# Nanobody swaps against the bacterial ribonuclease P protein component

The target was the bacterial ribonuclease P protein component: MIEALSGRRTFERLRAEGMRRGRGPLRLVSRPAPAHNPTQSARIGFSISRKVGNAVQRNRIRRRIRATLQDISRQTPSILPPGDYLFRVTSKIEHWSPSELRAIVSELLSPSAMSGAKP

The starting nanobody, numbered sequentially along its chain, was: EVQLVESGGGLVQPGGSLTLSCAASGSISSIYVAAWYRQAPGKKRELVAGIGFNGLTLYADSVKGRFTISRDNAKNSVYLQMNSLRAEDTAVYYCAVIPWTPNGKPHWGQGTLVTVSS

Modelled complex:
């Protein structure tokens, strides 16, 4: 189940304490749910730079990413365990096809094990 | 500090099985990503298997169908079940863990030797 991330304190904690990953202009910041609170859903939020476009364009991007997450979660229900997830978009991504967006979102959620630090 | 303790290595005959374990302790609440690497004499270290925070796995082609990576989040532990072992699986196996923190970087175990020999 995917819910909206909300609350100023929640966003502040996520930015301060969250694990960061990125593929170009699409970034993900995430925190797991506390071990003693296992009933929480995956809560999804967005931070889309004004450089990306106007409010309509930014809302379209939110809808595209949310739809992609819902589709991936339908195929793999465990892909978003309980926790807080902030998707950040830092520059224009209009050139990404639906399949490119899905591939990048999937990669951000995959075990890209040591990709950021080779042994 | 995060500390990793590997165990389960040893000498085994071809066709045999071993289970490697890696327990993470210290300043760690959750494992973001874990992996097993191996390094045979004279070769570069290579990825064997990885497992993400969501339980998704990946495997090197050479071990698919024979090895299974798993994790136990309550124990902050990672396992590698190795079946149908072959001589070419002989290597030092290393556990690597990225904690789920802002500055998450890989931590490495000291390695455990697996020898597959008649």
């Amino acid at each position: 189940m995917i819910e909206a991330l909300s609350g100023r304190r929640t966003f502040e904690r996520l930015r301060a304490e969250g694990m960061r990953r990125g593929r170009g202009p699409l970034r993900l910041v995430s925190r797991p749910a506390p071990a003693h609170n296992p009933t929480q859903s995956a809560r999804i939020g967005f931070s889309i730079s004004r450089k990306v476009g106007n409010a309509v364009q930014r809302n379209r991007i939110r809808r595209r990413i949310r739809a992609t997450l819902q589709d991936i979660s339908r195929q793999t229900p465990s892909i978003l365990p309980p926790g807080d997830y902030l998707f950040r978009v830092t520059s224009k991504i209009e050139h990404w096809s639906p399949s490119e967006l899905r591939a990048i979102v999937s990669e951000l959620l995959s075990p890209s094990a040591m990709s950021g630090a080779k042994p | 500090e995060v500390q990793l303790v590997e165990s389960g290595g040893g000498l085994v005959q071809p066709g045999g099985s071993l289970t490697l374990s890696c327990a993470a302790s210290g300043s760690i609440s959750s494992i973001y990503v874990a992996a097993w690497y191996r390094q045979a004499p004279g070769k570069k270290r290579e990825l064997v298997a990885g497992i993400g925070f969501n339980g998704l796995t990946l495997y090197a082609d050479s071990v698919k169908g024979r090895f299974t990576i798993s994790r136990d989040n309550a124990k902050n532990s990672v396992y590698l079940q190795m079946n149908s072992l072959r001589a070419e699986d002989t290597a030092v196996y290393y556990c690597a863990v990225i904690p789920w923190t802002p500055n998450g970087k890989p931590h490495w175990g000291q390695g455990t030797l697996v020898t597959v020999s008649s």

Every statement about binding here rests on a computed assessment of a predicted structure, and nothing was measured.

## The CDR3 loop and the flank of CDR2

The first design swapped W to M at position 100, in CDR3, and predicted affinity fell sharply. In the starting nanobody, W100 lay against the target's M19, S30, R31 and P32 and hydrogen-bonded to the side chain and backbone of target S30. With methionine, the nanobody could not be placed reliably on the target. A flexible thioether offers neither the broad face of an indole nor its NH donor, so the swap probably cost shape and polar recognition together. The start remained the parent sequence, the one on which the next swaps were made.

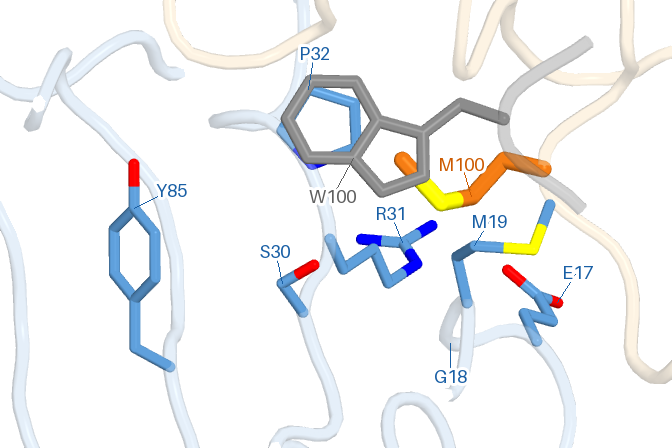
W to M at position 100 is shown near target M19, S30, R31 and P32, with the old side chain gray, the new one orange and the target's residues blue. The close-ups each come from a single predicted structure, whose polar contacts are dashed; a bond that most other predictions lack is treated as absent in the text.

The next design combined L to F at position 56, in CDR2, with G to M at position 104, in CDR3. Together they were predicted to weaken binding greatly, and neither was kept. L56 had rested on the target's I79 and P111, while G104 only grazed target M19. No trustworthy model of the new complex emerged. Both swaps added bulk, making crowding plausible, but the loss could not be assigned to either alone.

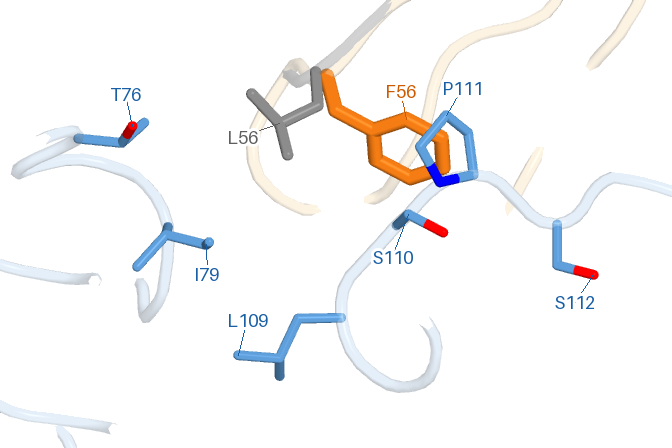
L to F at position 56 is shown with the variant laid onto the earlier design's pose, near target I79, S110 and P111.

Swapping L to E at position 58, in CDR2, was predicted to strengthen binding by a wide margin. Leucine had simply leaned on the target's P111. Glutamate kept that contact and added a hydrogen bond to the backbone of target A113. Its methylenes can still cover a proline ring, while its carboxylate can accept a bond from a backbone NH. Target A113 sat where a loop turned into helix, a place where such NH groups often lack partners, which may explain the gain. This design became the parent sequence.

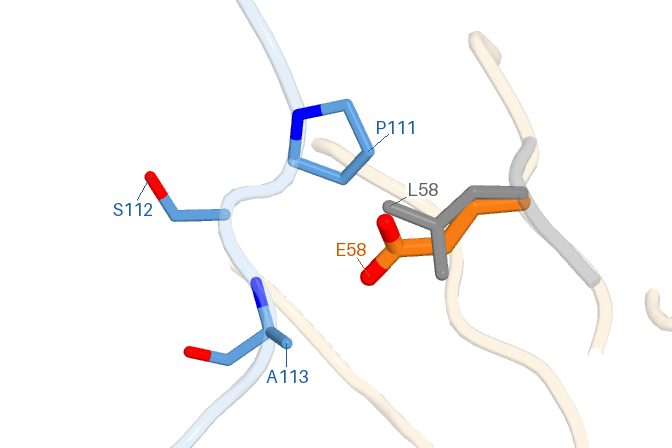
L to E at position 58 is shown beside target P111, S112 and A113.

## CDR1 and the neighbouring CDR2 turn

Two CDR1 swaps came together, Y to A at position 32 and V to I at position 33, and predicted binding was greatly reduced. Y32 had lain across the target's strand residues M19 and R21, with a hydrogen bond to R21, and V33 had sat against target P111 and M114. The variant had no dependable placement. Alanine removed an aromatic ring and isoleucine enlarged a side chain already in contact, so either could have been responsible. The pair was dropped.

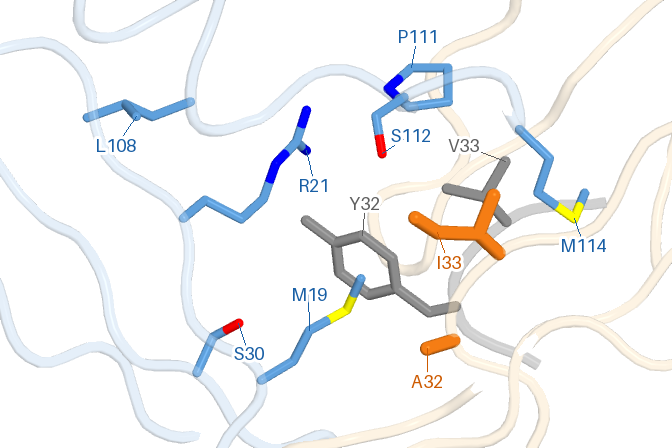
Y to A at position 32 and V to I at position 33 are shown with target M19, R21, P111 and M114.

On its own, Y to Q at position 32 was also expected to hurt badly, and the parent sequence stood. Glutamine can form hydrogen bonds, but it cannot reproduce the flat surface that tyrosine presented to target M19 and R21. The new complex was too uncertain to inspect. Even so, a need for the ring would fit both this result and the alanine-containing design.

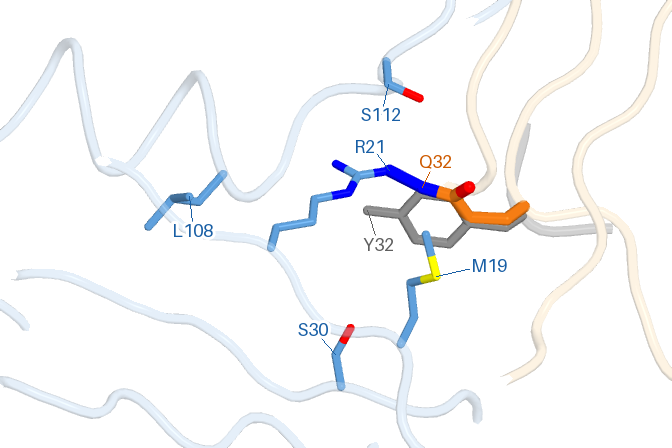
Y to Q at position 32 is shown near target M19 and R21.

In CDR2, I to L at position 51 was paired with N to L at position 54. Predicted affinity fell steeply, and both swaps were discarded. I51 had only skimmed target P111, whereas N54 had nestled against target I79 and P81 and hydrogen-bonded to the backbone of target I79 and L109. Leucine is close to asparagine in size but has no polar group to make those bonds. That made position 54 the likelier cause, although the swaps were not separated and the variant gave no reliable geometry.

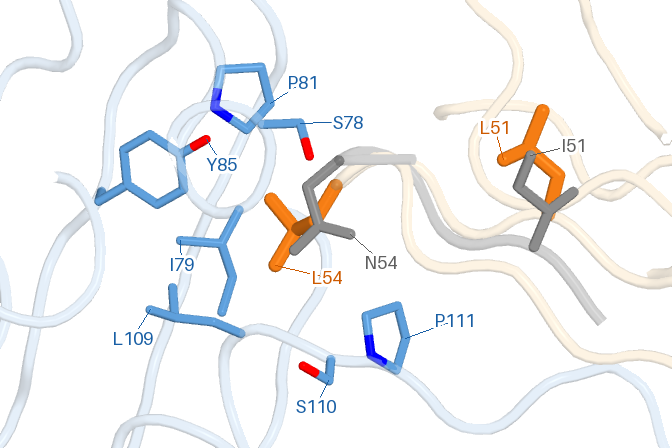
I to L at position 51 and N to L at position 54 are shown among target I79, P81, L109 and P111.

## Along CDR3

With P to A at position 106, predicted binding was essentially unchanged. In the parent sequence the proline made only glancing contact with target M114, and the alanine made a similarly faint one with target A117. Neither the ring nor its restraint on the backbone seemed to matter much here. The swap was not carried forward.

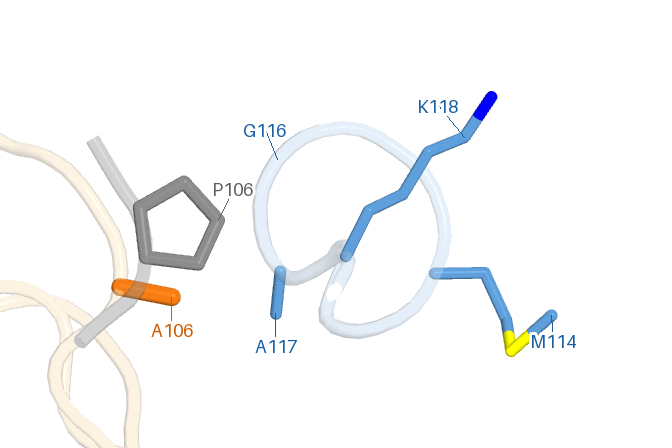
P to A at position 106 is shown near target M114 and A117.

V to I at position 97 likewise left predicted affinity about level and was not kept. Valine had brushed target M114, and isoleucine found no consistent partner. Elsewhere, the hydrogen bond from the nanobody's Y32 to target R21 disappeared at no evident cost, which suggested that Y32 mattered more for its ring than for that bond.

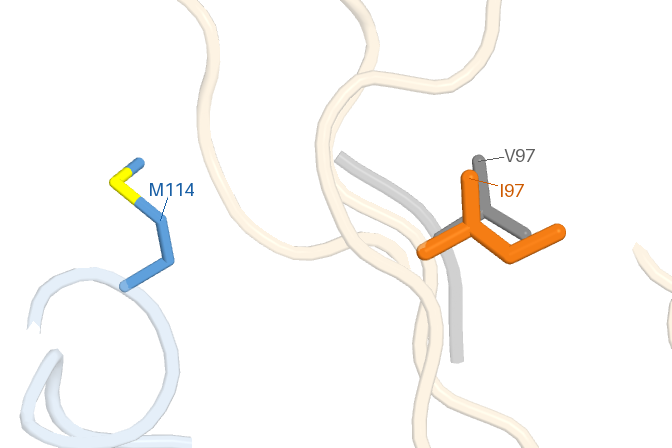
V to I at position 97 is shown with target M114.

Swapping T to I at position 101 was expected neither to help nor to hurt, so the parent sequence stayed. Threonine had hovered at the edge of target E17, G18 and M19, and isoleucine remained just within reach of E17 and M19. Both side chains are beta-branched, and the hydroxyl was apparently dispensable at so loose a contact.

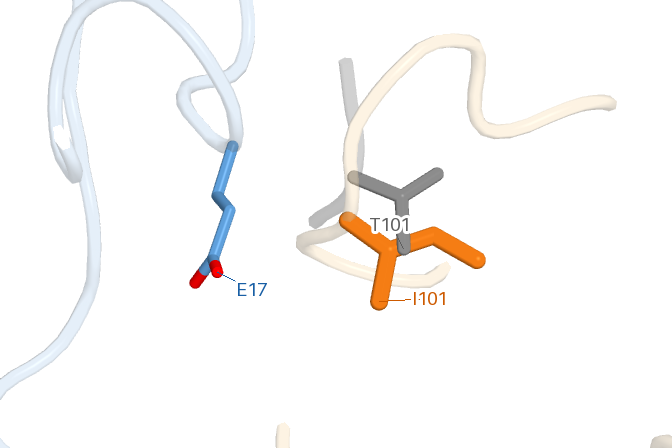
T to I at position 101 is shown beside target E17.

## Around the target's P111 loop and M19 strand

L to Y at position 56 was predicted to weaken binding severely and was set aside. Leucine had made a hydrophobic contact with target I79, and tyrosine settled on target S110 instead. The nanobody's E58 also lost its contact with target P111, while its Y32 gained one. An aromatic ring seemed to fit poorly where leucine met I79, a reading consistent with the earlier design that carried phenylalanine here.

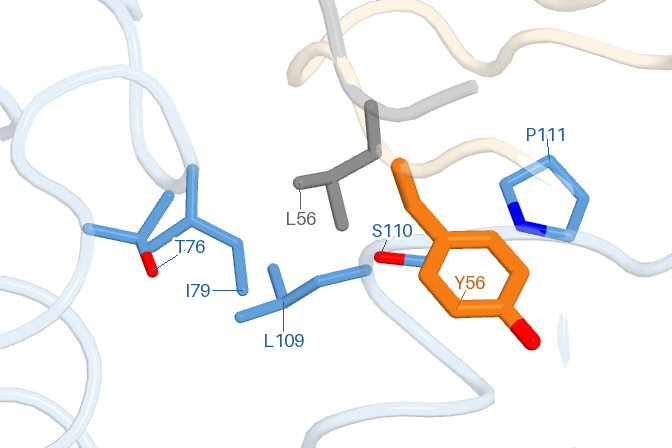
L to Y at position 56 is shown near target I79, S110 and P111.

Predicted affinity fell with A to Y at position 34, in CDR1, and the alanine was retained. Neither residue held a steady contact with the target, so the effect was presumably indirect. The nanobody's Y32, Y37 and F53 lost their packing against target R21, M114 and Y85, respectively. Meanwhile Y32 and F53 picked up target P111, and V33 picked up target A113. A large ring at this site may have nudged its neighbours and changed how the whole binding face was seated.

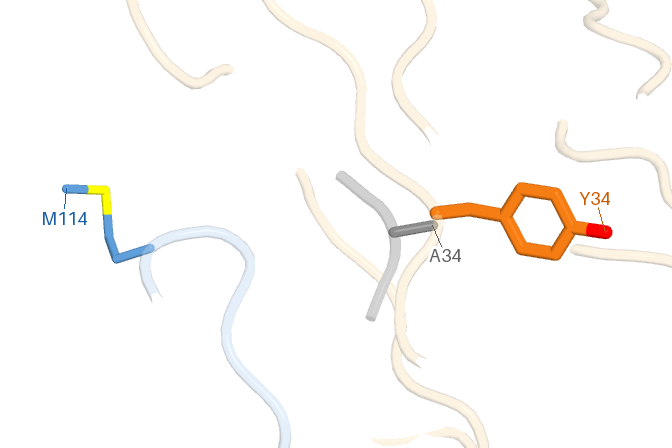
A to Y at position 34 is shown with target M114.

Back in CDR3, G to S at position 104 reduced predicted binding and was not adopted. Serine grazed target M19 much as glycine had. The bond between the nanobody's Y32 and target R21 was lost, but that had happened harmlessly before, so the contacts did not explain the result. The loop may favor a backbone conformation that is easier for glycine.

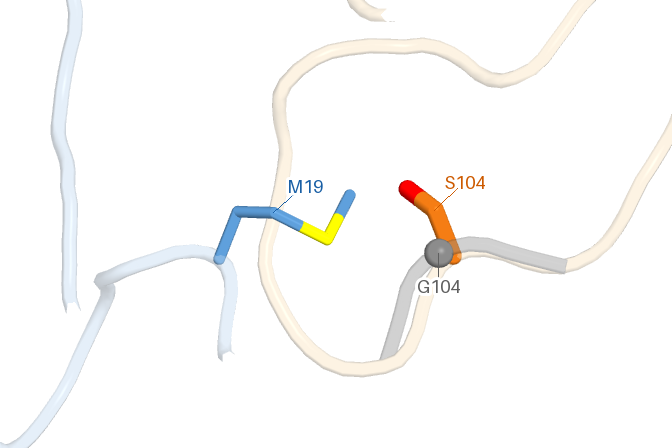
G to S at position 104 is shown beside target M19.

The swap of I to F at position 51 was expected to hurt a great deal, and isoleucine stayed. Its light touch on target P111 vanished, as did the packing of the nanobody's Y37 on target M114, F53 on target Y85 and E58 on target P111. This position usually points into the body of a nanobody beneath CDR2, so a bulkier ring could have distorted the support for residues that faced the target.

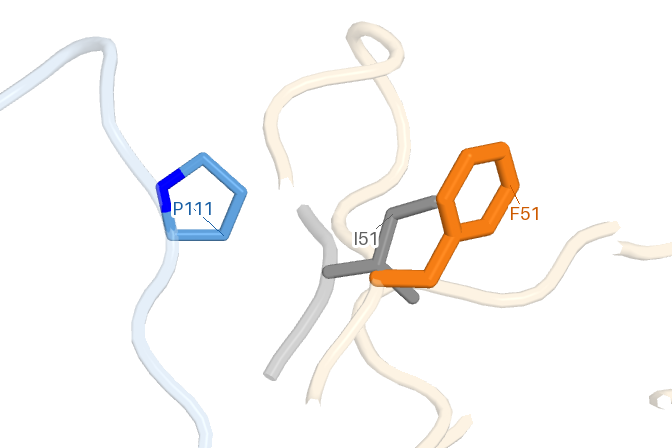
I to F at position 51 is shown with target P111.

When E to M at position 58 was tried, predicted affinity dropped a long way. Methionine lay against target P111 and S112, but the hydrogen bond to the backbone of target A113 was gone. Leucine and methionine had now both supplied packing here and both fared far worse than glutamate, pointing to the carboxylate as the useful feature. E58 remained in the parent sequence.

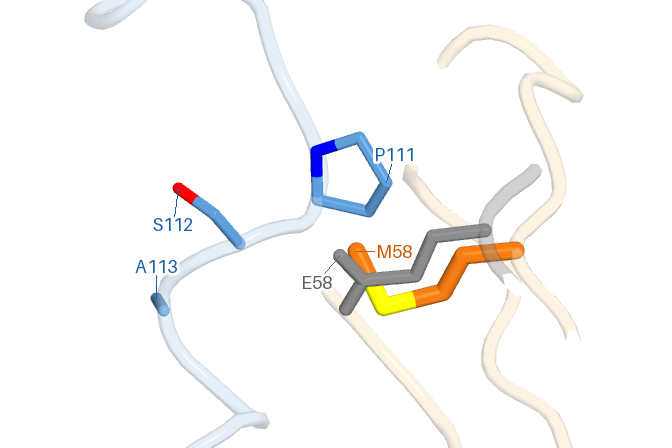
E to M at position 58 is shown beside target P111, S112 and A113.

T to Y at position 101 was predicted to weaken binding and was left behind. Tyrosine made fuller contact with target E17 than threonine had, but the neighbouring W100 lost its hydrogen bonds to target S30. Farther away, target P111 exchanged the nanobody's E58 for Y32 and F53, and V33 reached target A113. Since isoleucine had been tolerated, the trouble was probably the large ring, which may have gained its own contact by pulling W100 out of alignment.

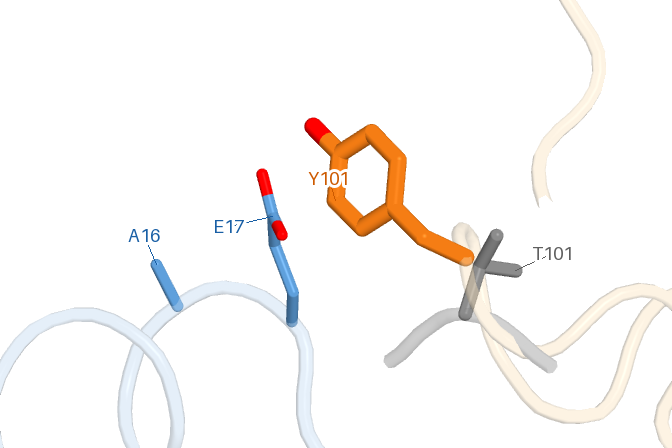
T to Y at position 101 is shown near target A16 and E17.

## The tips of CDR2 and CDR3

One design joined G to S at position 52, in CDR2, with P to D at position 99, in CDR3, and predicted binding improved. Serine sat against target P111, which glycine had scarcely reached, while aspartate stayed as marginal to target M19 as proline had been. The nanobody's own S30 gained contact with target P32, its Y32 with target P111 and its V33 with target A113. In exchange, Y32 lost its bond to target R21, Y37 left target M114 and E58 left target P111.

A small side chain may have filled a gap beside the target's proline, or replacing P99 may have let CDR3 settle differently. Neither swap was tested alone, so neither could take the credit. Both joined E58 in the new parent sequence.

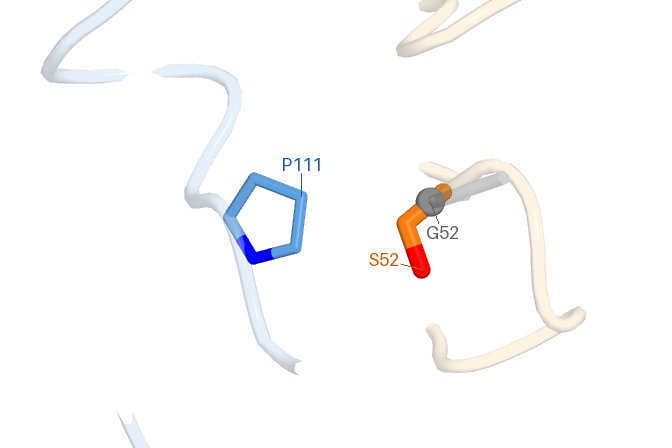
G to S at position 52 is shown beside target P111.

On that background, N to D at position 54 sharply reduced predicted binding and was rejected. N54 had fitted against target I79 and P81, bonding to the backbone of target I79 and L109 and, through its own backbone, to target S78. The aspartate variant could not be positioned with confidence. Aspartate has nearly the same shape but replaces the amide donor with a charged acceptor, which would probably be unwelcome among backbone carbonyls.

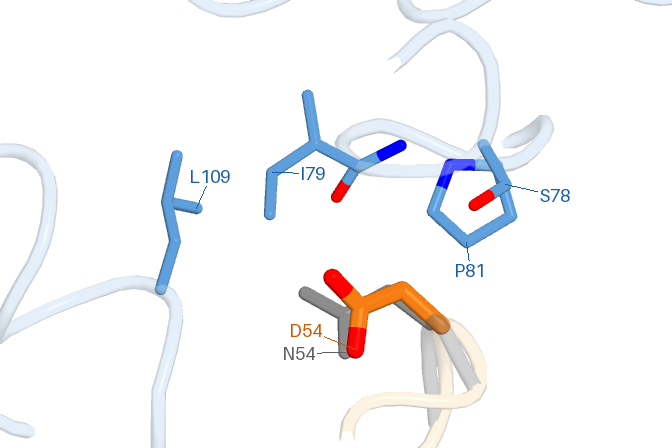
N to D at position 54 is shown with the variant laid onto the earlier design's pose, near target S78, I79, P81 and L109.

F to Y at position 53, together with N to D at position 54, was also predicted to weaken binding greatly, and the parent sequence was retained. F53 had occupied a largely hydrophobic patch formed by target P81, Y85 and P111. Again there was no credible arrangement of the complex. Because D54 alone had been enough for a large loss, this design said little about the added hydroxyl at position 53.

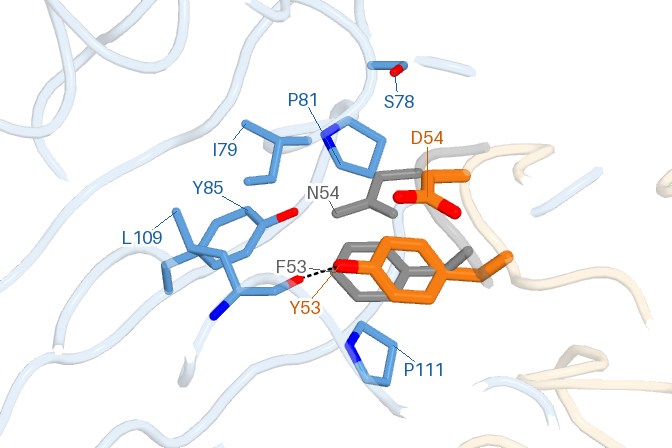
F to Y at position 53 and N to D at position 54 are shown among target I79, P81, Y85, L109 and P111.

With P to A at position 102, predicted affinity fell heavily, and the proline was kept. It had rested on target E17 and G18, and without it the nanobody's placement became uncertain. The ring may have provided a snug contact while also holding the turn that presented W100. The same swap had been harmless at position 106, so a proline's value evidently depended on where it sat.

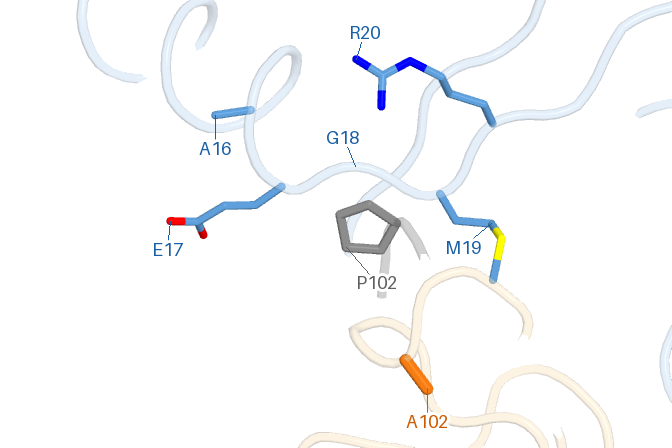
P to A at position 102 is shown with the variant laid onto the earlier design's pose, near target E17, G18 and M19.

## The whole interface

The best design carried G to S at position 52, L to E at position 58 and P to D at position 99. Its predicted binding was far better than that of the start, although the modelled interface was only moderately confident.

Its sequence was: EVQLVESGGGLVQPGGSLTLSCAASGSISSIYVAAWYRQAPGKKRELVAGISFNGLTEYADSVKGRFTISRDNAKNSVYLQMNSLRAEDTAVYYCAVIDWTPNGKPHWGQGTLVTVSS

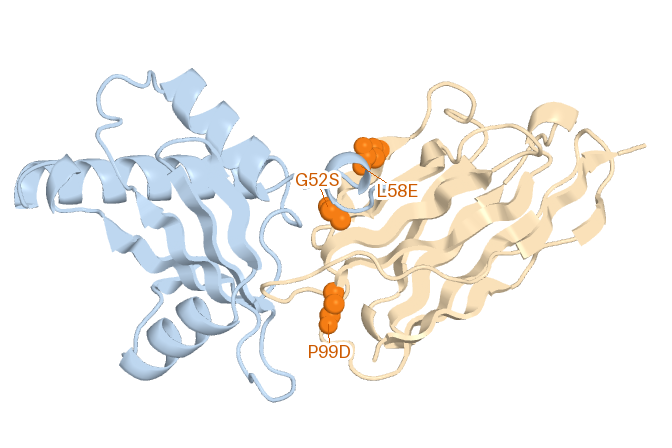
The whole final complex is shown with the target pale blue, the nanobody pale orange and its changed side chains, S52, E58 and D99, as orange spheres.

Against the target's strands and the adjoining residues, the predictions favored rings: tryptophan at nanobody position 100 to cover target M19 and bond to target S30, proline at 102 against target E17 and G18, and tyrosine at 32 between target M19 and P111.

In CDR2 they favored polar groups matched to the target's backbone, with a neutral amide at 54 for target I79 and L109 and a carboxylate at 58 for target S112 and A113. Leucine was preferred to an aromatic at 56. S52 and D99 were favored as a pair. F53 covered the target's P81, Y85 and P111, and framework residues Y37, R45, L47 and W108 met the target's C-terminal stretch, but none of these was swapped alone.

The predictions tolerated modest changes at nanobody positions 97, 101 and 106, without reward. They argued against large aromatics at 34, 51, 56 and 101, against replacing the glycine at 104, against a negative charge at 54, and against trading the hydrogen bonding at 58 for hydrophobic contact alone.